# Nanobody substitutions at the interface with ribosomal protein uS8

The target was small ribosomal subunit protein uS8.

Target sequence: MSVNDPIADMLTRIRNGIMAGHAMVAMPSSKIKVEIARILKEEGYIEDYEVAEEAENSARKVLRLKLKYVGERRQRKPVITGLERVSKPGRRIYTPKSEIPWVLSGMGIAILSTPKGVMTGQQARKLGVGGEILCKVW

Starting nanobody, numbered sequentially rather than by an antibody scheme: QVQLQESGGGLVQAGGSLRLSCTTSGFTFSDYTVSWFRQAPGEEREFVGRIILGASAIRYADSVKGRFTISRDNAKNTFYLQMNSLKTEDTAVYYCAALEFGSRTPYWGQGTQVTVSS

All structures were computer-generated, and the effects on binding were predicted from them rather than measured.

## 1. R50D, A98L and R104K

In the starting nanobody, R50 in CDR2 grazed target E43, Y45 and M107. In CDR3, A98 brushed target M107 and R104 lay against target L104. The calculation strongly disfavored the combination of R50D, A98L and R104K, so the starting design remained the current lead.

The variant could not be placed reliably on the target. An aspartate near target E43 may have caused charge repulsion, although either accompanying substitution could have contributed.

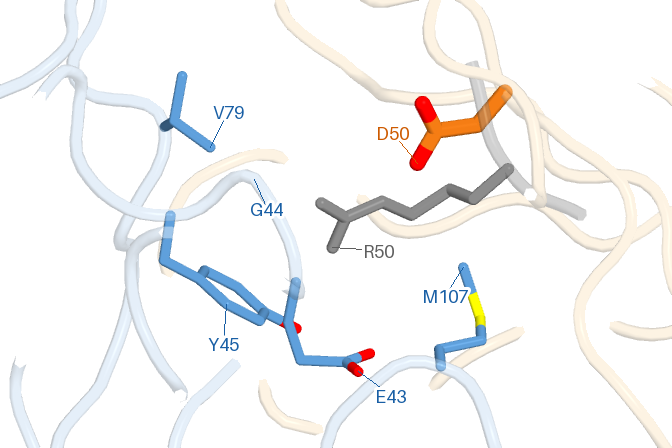
R50D near target E43, Y45 and M107, with the old side chain in gray, the new one in orange and target residues in blue. Here and below, any dashes link polar atoms that lie close in one sampled model; only those that persist from model to model count as bonds in the text.

## 2. R50W and R59I

This variant replaced two CDR2 arginines with hydrophobic residues: the lightly engaged R50, and R59, which formed a salt bridge with target E43. By the model, it was far less likely to bind than the current lead, and it was discarded.

No dependable binding geometry emerged. Removing both positive charges probably left the acidic E43 of the target without a partner.

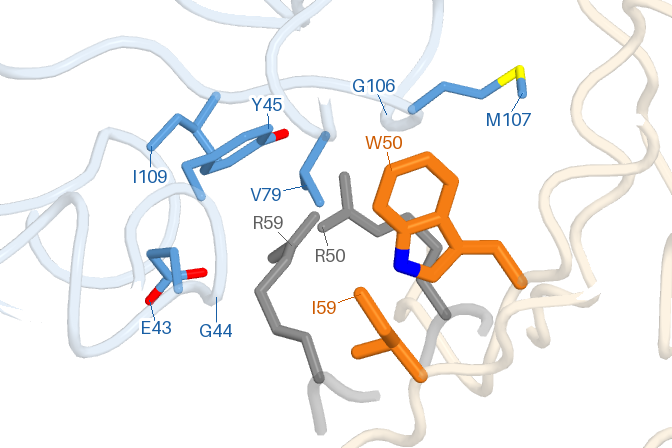
R50W and R59I with target residues including E43, Y45 and M107.

## 3. F101R and P106I

Both substitutions fell in CDR3, where F101 rested on target K77 and T81, and P106 on target M107. The calculation favored the pair, and the variant became the current lead.

R101 kept the phenylalanine's contacts and added a hydrogen bond to the backbone of target P78. I106 spread across the target loop at L104, S105 and M107, while binder R59 gained contact with target E42. A hydrogen-bond donor and broader nonpolar packing were both plausible benefits, but their shares could not be separated.

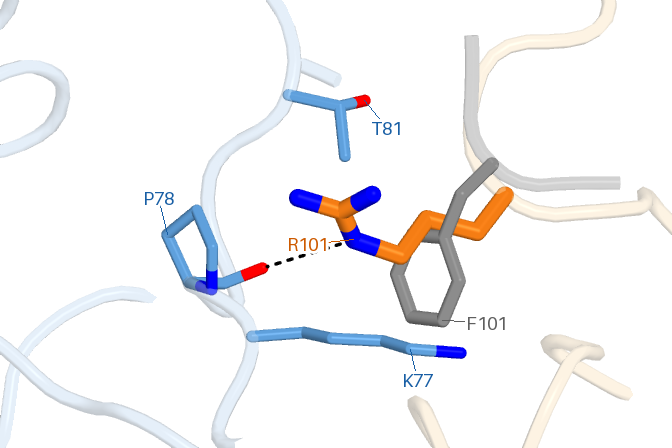
F101R beside target K77, P78 and T81.

## 4. D31E and A97F

D31E lengthened a CDR1 side chain that was salt-bridged to target K77, and A97F enlarged a CDR3 residue that just reached target M107. The variant was less likely to bind, by the model, and was not kept.

F97 packed against target G106 and M107, but E31 held no stable contact. Binder framework residues R45 and E46 also lost their hydrogen bond to target S105 and salt bridge to target K126, respectively. These polar losses may have outweighed the added packing.

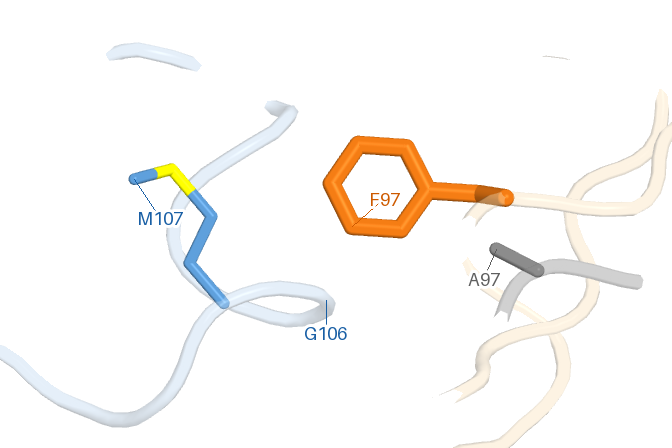
A97F next to target G106 and M107.

## 5. L53V, A55G and I106P

In CDR2, L53V shortened a side chain touching target V70, and A55G trimmed one with no lasting contact. I106P returned proline to the position covering target L104, S105 and M107. The calculation was essentially indifferent, and the current lead was retained.

V53 met target V79 instead, and P106 no longer reached target L104. New contacts, including binder L99 with target L104 and binder A97 with target M107, may have compensated.

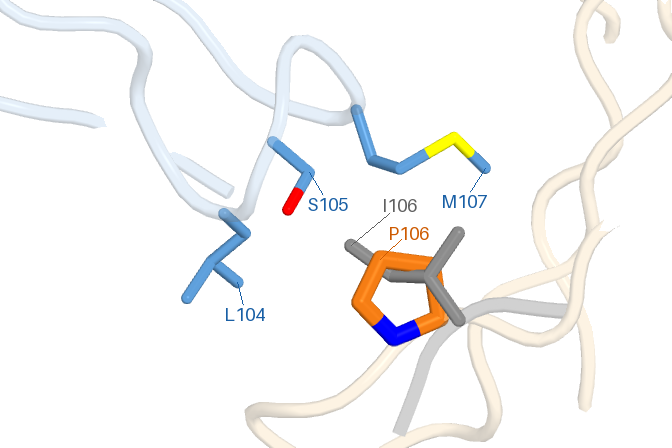
I106P alongside target L104, S105 and M107.

## 6. R59K and I106W

R59K preserved the charge of a residue that paired with target E43 and hydrogen-bonded to the backbone of target E42. I106W put a large ring where isoleucine had covered target L104, S105 and M107. Together they were heavily disfavored by the calculation and were dropped.

The model found no convincing complex. Lysine may have been unable to reproduce arginine's reach and multiple hydrogen bonds, or tryptophan may have crowded the target loop.

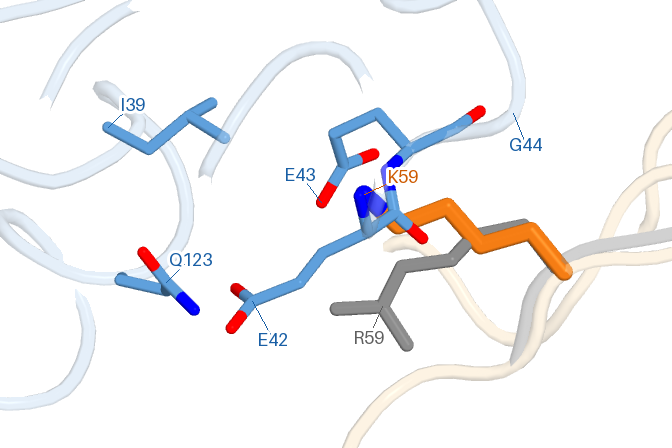
R59K, with the variant laid onto the earlier design's pose, near target E42, E43 and Q123.

## 7. S30D, E100D and R104N

Neither S30 in CDR1 nor E100 in CDR3 touched the target consistently, whereas R104 leaned on target L104. With S30D, E100D and R104N, the nanobody was more likely to bind, by the model, and all three entered the current lead.

D30 skimmed target V70 and G71, D100 remained unengaged, and N104 kept the contact with target L104. Binder A55, A97 and L99 gained packing against target K68, M107 and L104, respectively, although other contacts were lost. The substituted residues' own contacts did not explain the gain.

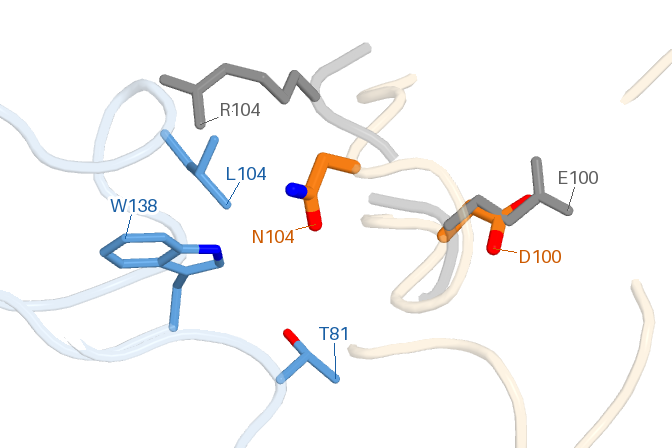
R104N and E100D with target T81, L104 and W138.

## 8. D31Q and R59W

These substitutions neutralized two salt-bridging residues: D31, paired with target K77, and R59, paired with target E43. The calculation disfavored the variant by a wide margin, leaving the current lead unchanged.

Q31 made no persistent contact, and W59 lay against target E43 without complementing its charge. Binder R50 also lost a hydrogen bond to that glutamate's backbone. The missing charge pairs were the likely cause.

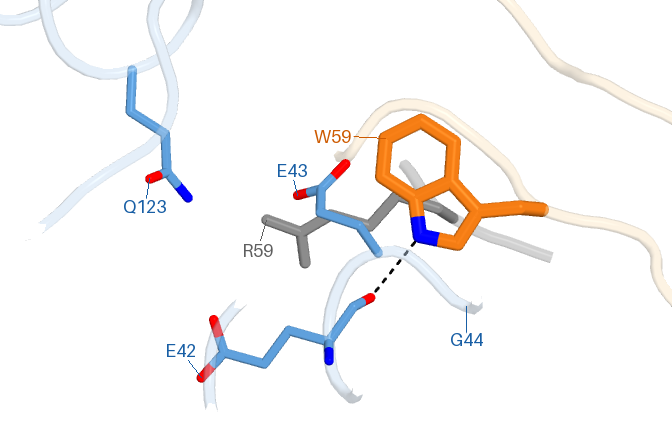
R59W near target E42, E43, G44 and Q123.

## 9. S35V and A97Q

S35 in CDR1 and A97 in CDR3 both sat against target M107. Enlarging them through S35V and A97Q made binding less likely, by the model, and neither was carried forward.

V35 maintained its contact, but Q97 only brushed target S105 and M107, and binder N104 came away from target L104. A long polar glutamine may have suited the methionine less well than a compact alanine, although its effect was not isolated.

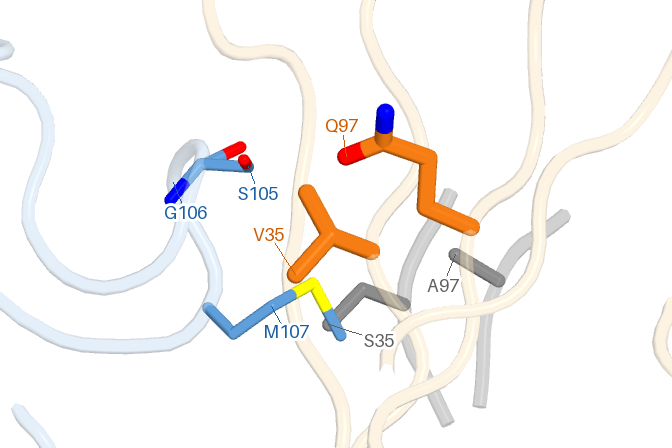
S35V and A97Q around target S105, G106 and M107.

## 10. G54I and A55G

In CDR2, G54I added a branched side chain where glycine had scarcely reached target V70, and A55G removed a methyl group from a residue resting on target K68. This variant was favored by the calculation and took over as the current lead.

I54 packed against target V70 and K77, while G55 grazed target G71. Binder R59 and R101 gained hydrogen bonds to the backbones of target E43 and P78, respectively, although binder R50 lost its salt bridge to target E43. Isoleucine plausibly covered the valine and the lysine's aliphatic stem, and the neighboring glycine may have let the loop adjust.

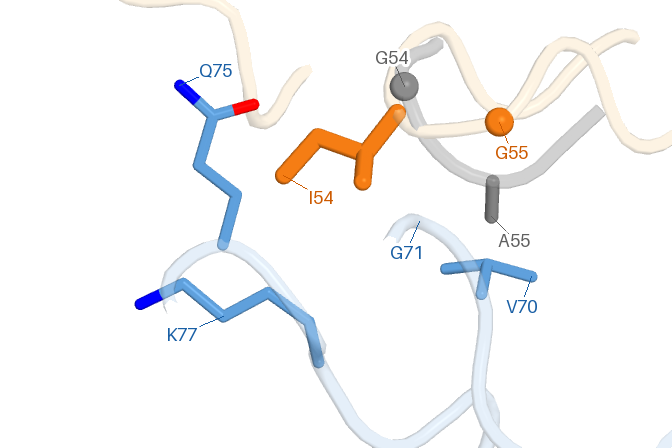
G54I and A55G, with the old binder laid onto the new pose, beside target V70, G71, Q75 and K77.

## 11. I54G and R101Y

I54G removed the side chain covering target V70 and K77. R101Y replaced an arginine that touched target T81 and hydrogen-bonded to the backbones of target P78 and V79. By the model, binding became much less likely, and the variant was rejected.

The nanobody shifted on the target. G54 was disengaged, and Y101 retained only the contact with target T81. Losing hydrophobic packing and backbone hydrogen bonds together probably loosened the hold on this loop region.

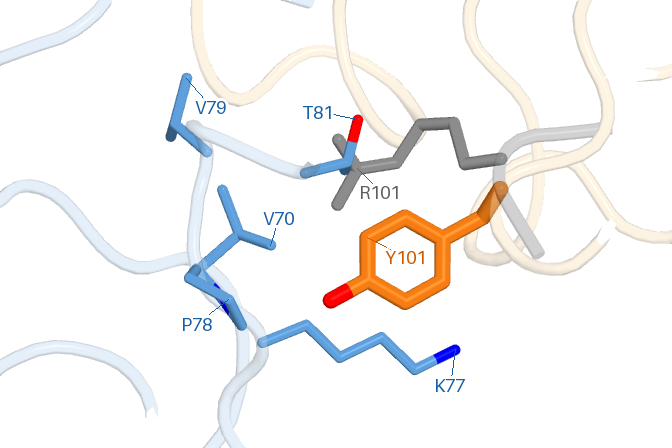
R101Y among target K77, P78, V79 and T81.

## 12. S35A and L99I

Binder S35 made only glancing contact with target M107, while L99 in CDR3 spanned target L104 and M107. The calculation strongly disfavored S35A with L99I, so the current lead stood.

A35 had no stable contact, and I99 reached only target M107. The binder framework gained some contacts but lost its salt bridges to target R125 and K126 and its hydrogen bond to target S105. Branching nearer the backbone at position 99 may have altered how the nanobody sat, though the missing serine hydroxyl could also have mattered.

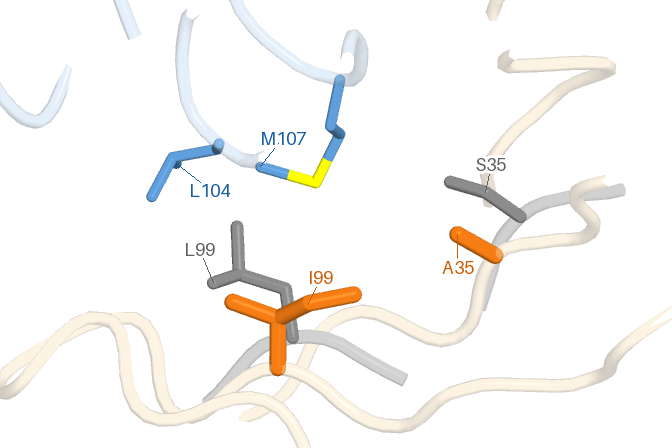
L99I and S35A by target L104 and M107.

## 13. N104R and I106P

This variant restored two starting CDR3 residues in place of N104, which touched target L104, and I106, which touched target L104 and M107. It was far less likely to bind, by the model, and was set aside.

R104 packed against target L104 and W138, P106 kept only target M107, and binder R101 lost its hydrogen bond to target V79. Because I106P had been tolerated in variant 5, the penalty seemed to depend on the surrounding sequence. The modest contact changes did not fully account for its size.

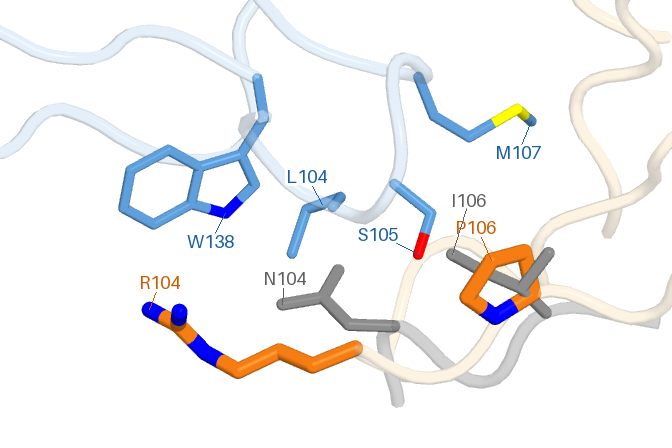
I106P and N104R with target L104, S105, M107 and W138.

## 14. I54G, A57D and N104R

In the current lead, I54 covered target V70 and K77, its CDR2 neighbor A57 brushed target V70, and N104 met target L104. Combining I54G, A57D and N104R was disfavored by the calculation, and none was adopted.

D57 formed a salt bridge with target K68 and packed against target V70, but G54 lost contact and R104 moved to target W138. The new charge pair apparently did not offset the two reversions.

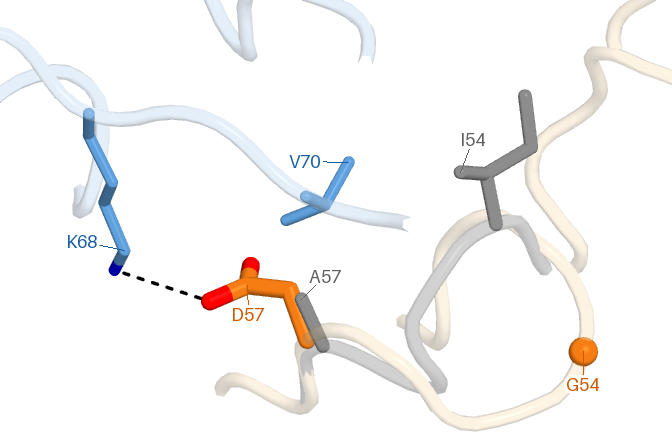
I54G and A57D, with the old binder laid onto the new pose, near target K68 and V70.

## 15. R50L and R101Y

R50L neutralized a residue lightly touching target E43, G44 and V79. R101Y replaced the arginine engaging target P78, V79 and T81. The model rated this variant much less likely to bind, and the current lead was kept.

No reliable placement was obtained. Every variant lacking R50 had behaved this way, suggesting a charge or structural role beyond its sparse contacts, although it was never substituted alone.

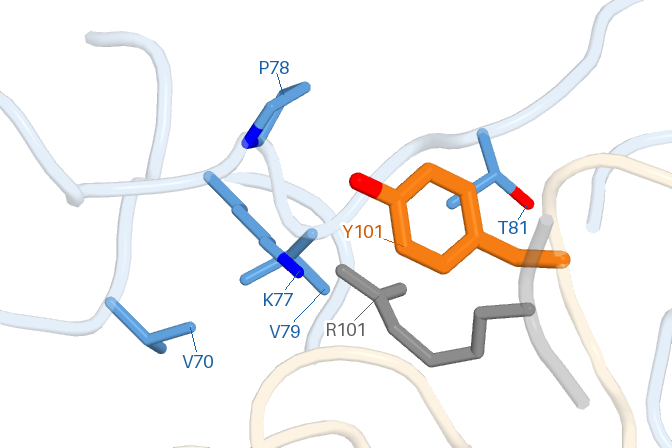
R101Y with target V70, K77, P78, V79 and T81.

## Final design and predicted preferences

Variant 10 was the best design overall, carrying S30D, G54I, A55G, E100D, F101R, R104N and P106I. By the model, it was far more likely to bind than the starting nanobody, and its interface was predicted with confidence.

Final sequence: QVQLQESGGGLVQAGGSLRLSCTTSGFTFDDYTVSWFRQAPGEEREFVGRIILIGSAIRYADSVKGRFTISRDNAKNTFYLQMNSLKTEDTAVYYCAALDRGSNTIYWGQGTQVTVSS

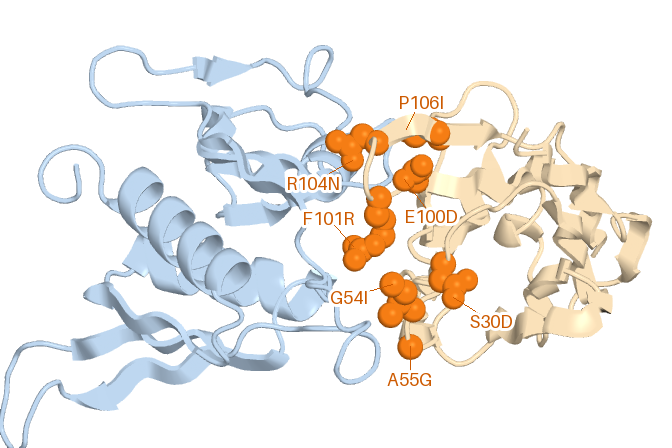
The final complex, with the target in pale blue, the binder in pale orange and side chains differing from the start as orange spheres.

The predictions favored nonpolar coverage of two target loop regions. Binder F37, L99 and I106 covered the stretch from target L104 to M107, with N104 alongside, while binder I52 and I54 covered target V70, K77 and V79. They also favored arginine at binder position 59, facing the helical target residues E42 and E43, and at 101, donating hydrogen bonds to the target backbone at P78 and V79. In the binder framework, acidic E44 and E46 paired with target R125 and K126, and R45 hydrogen-bonded to the backbone of target S105.

Because substitutions came in groups, preferences at single positions remained inferences. The predictions argued against replacing binder R50, R59 or R101, stripping the side chain from 54, enlarging 97, placing tryptophan at 106, or combining S35A with L99I. Overall, they favored well-fitting aliphatic side chains on the target's loops, with the surrounding salt bridges and backbone hydrogen bonds intact.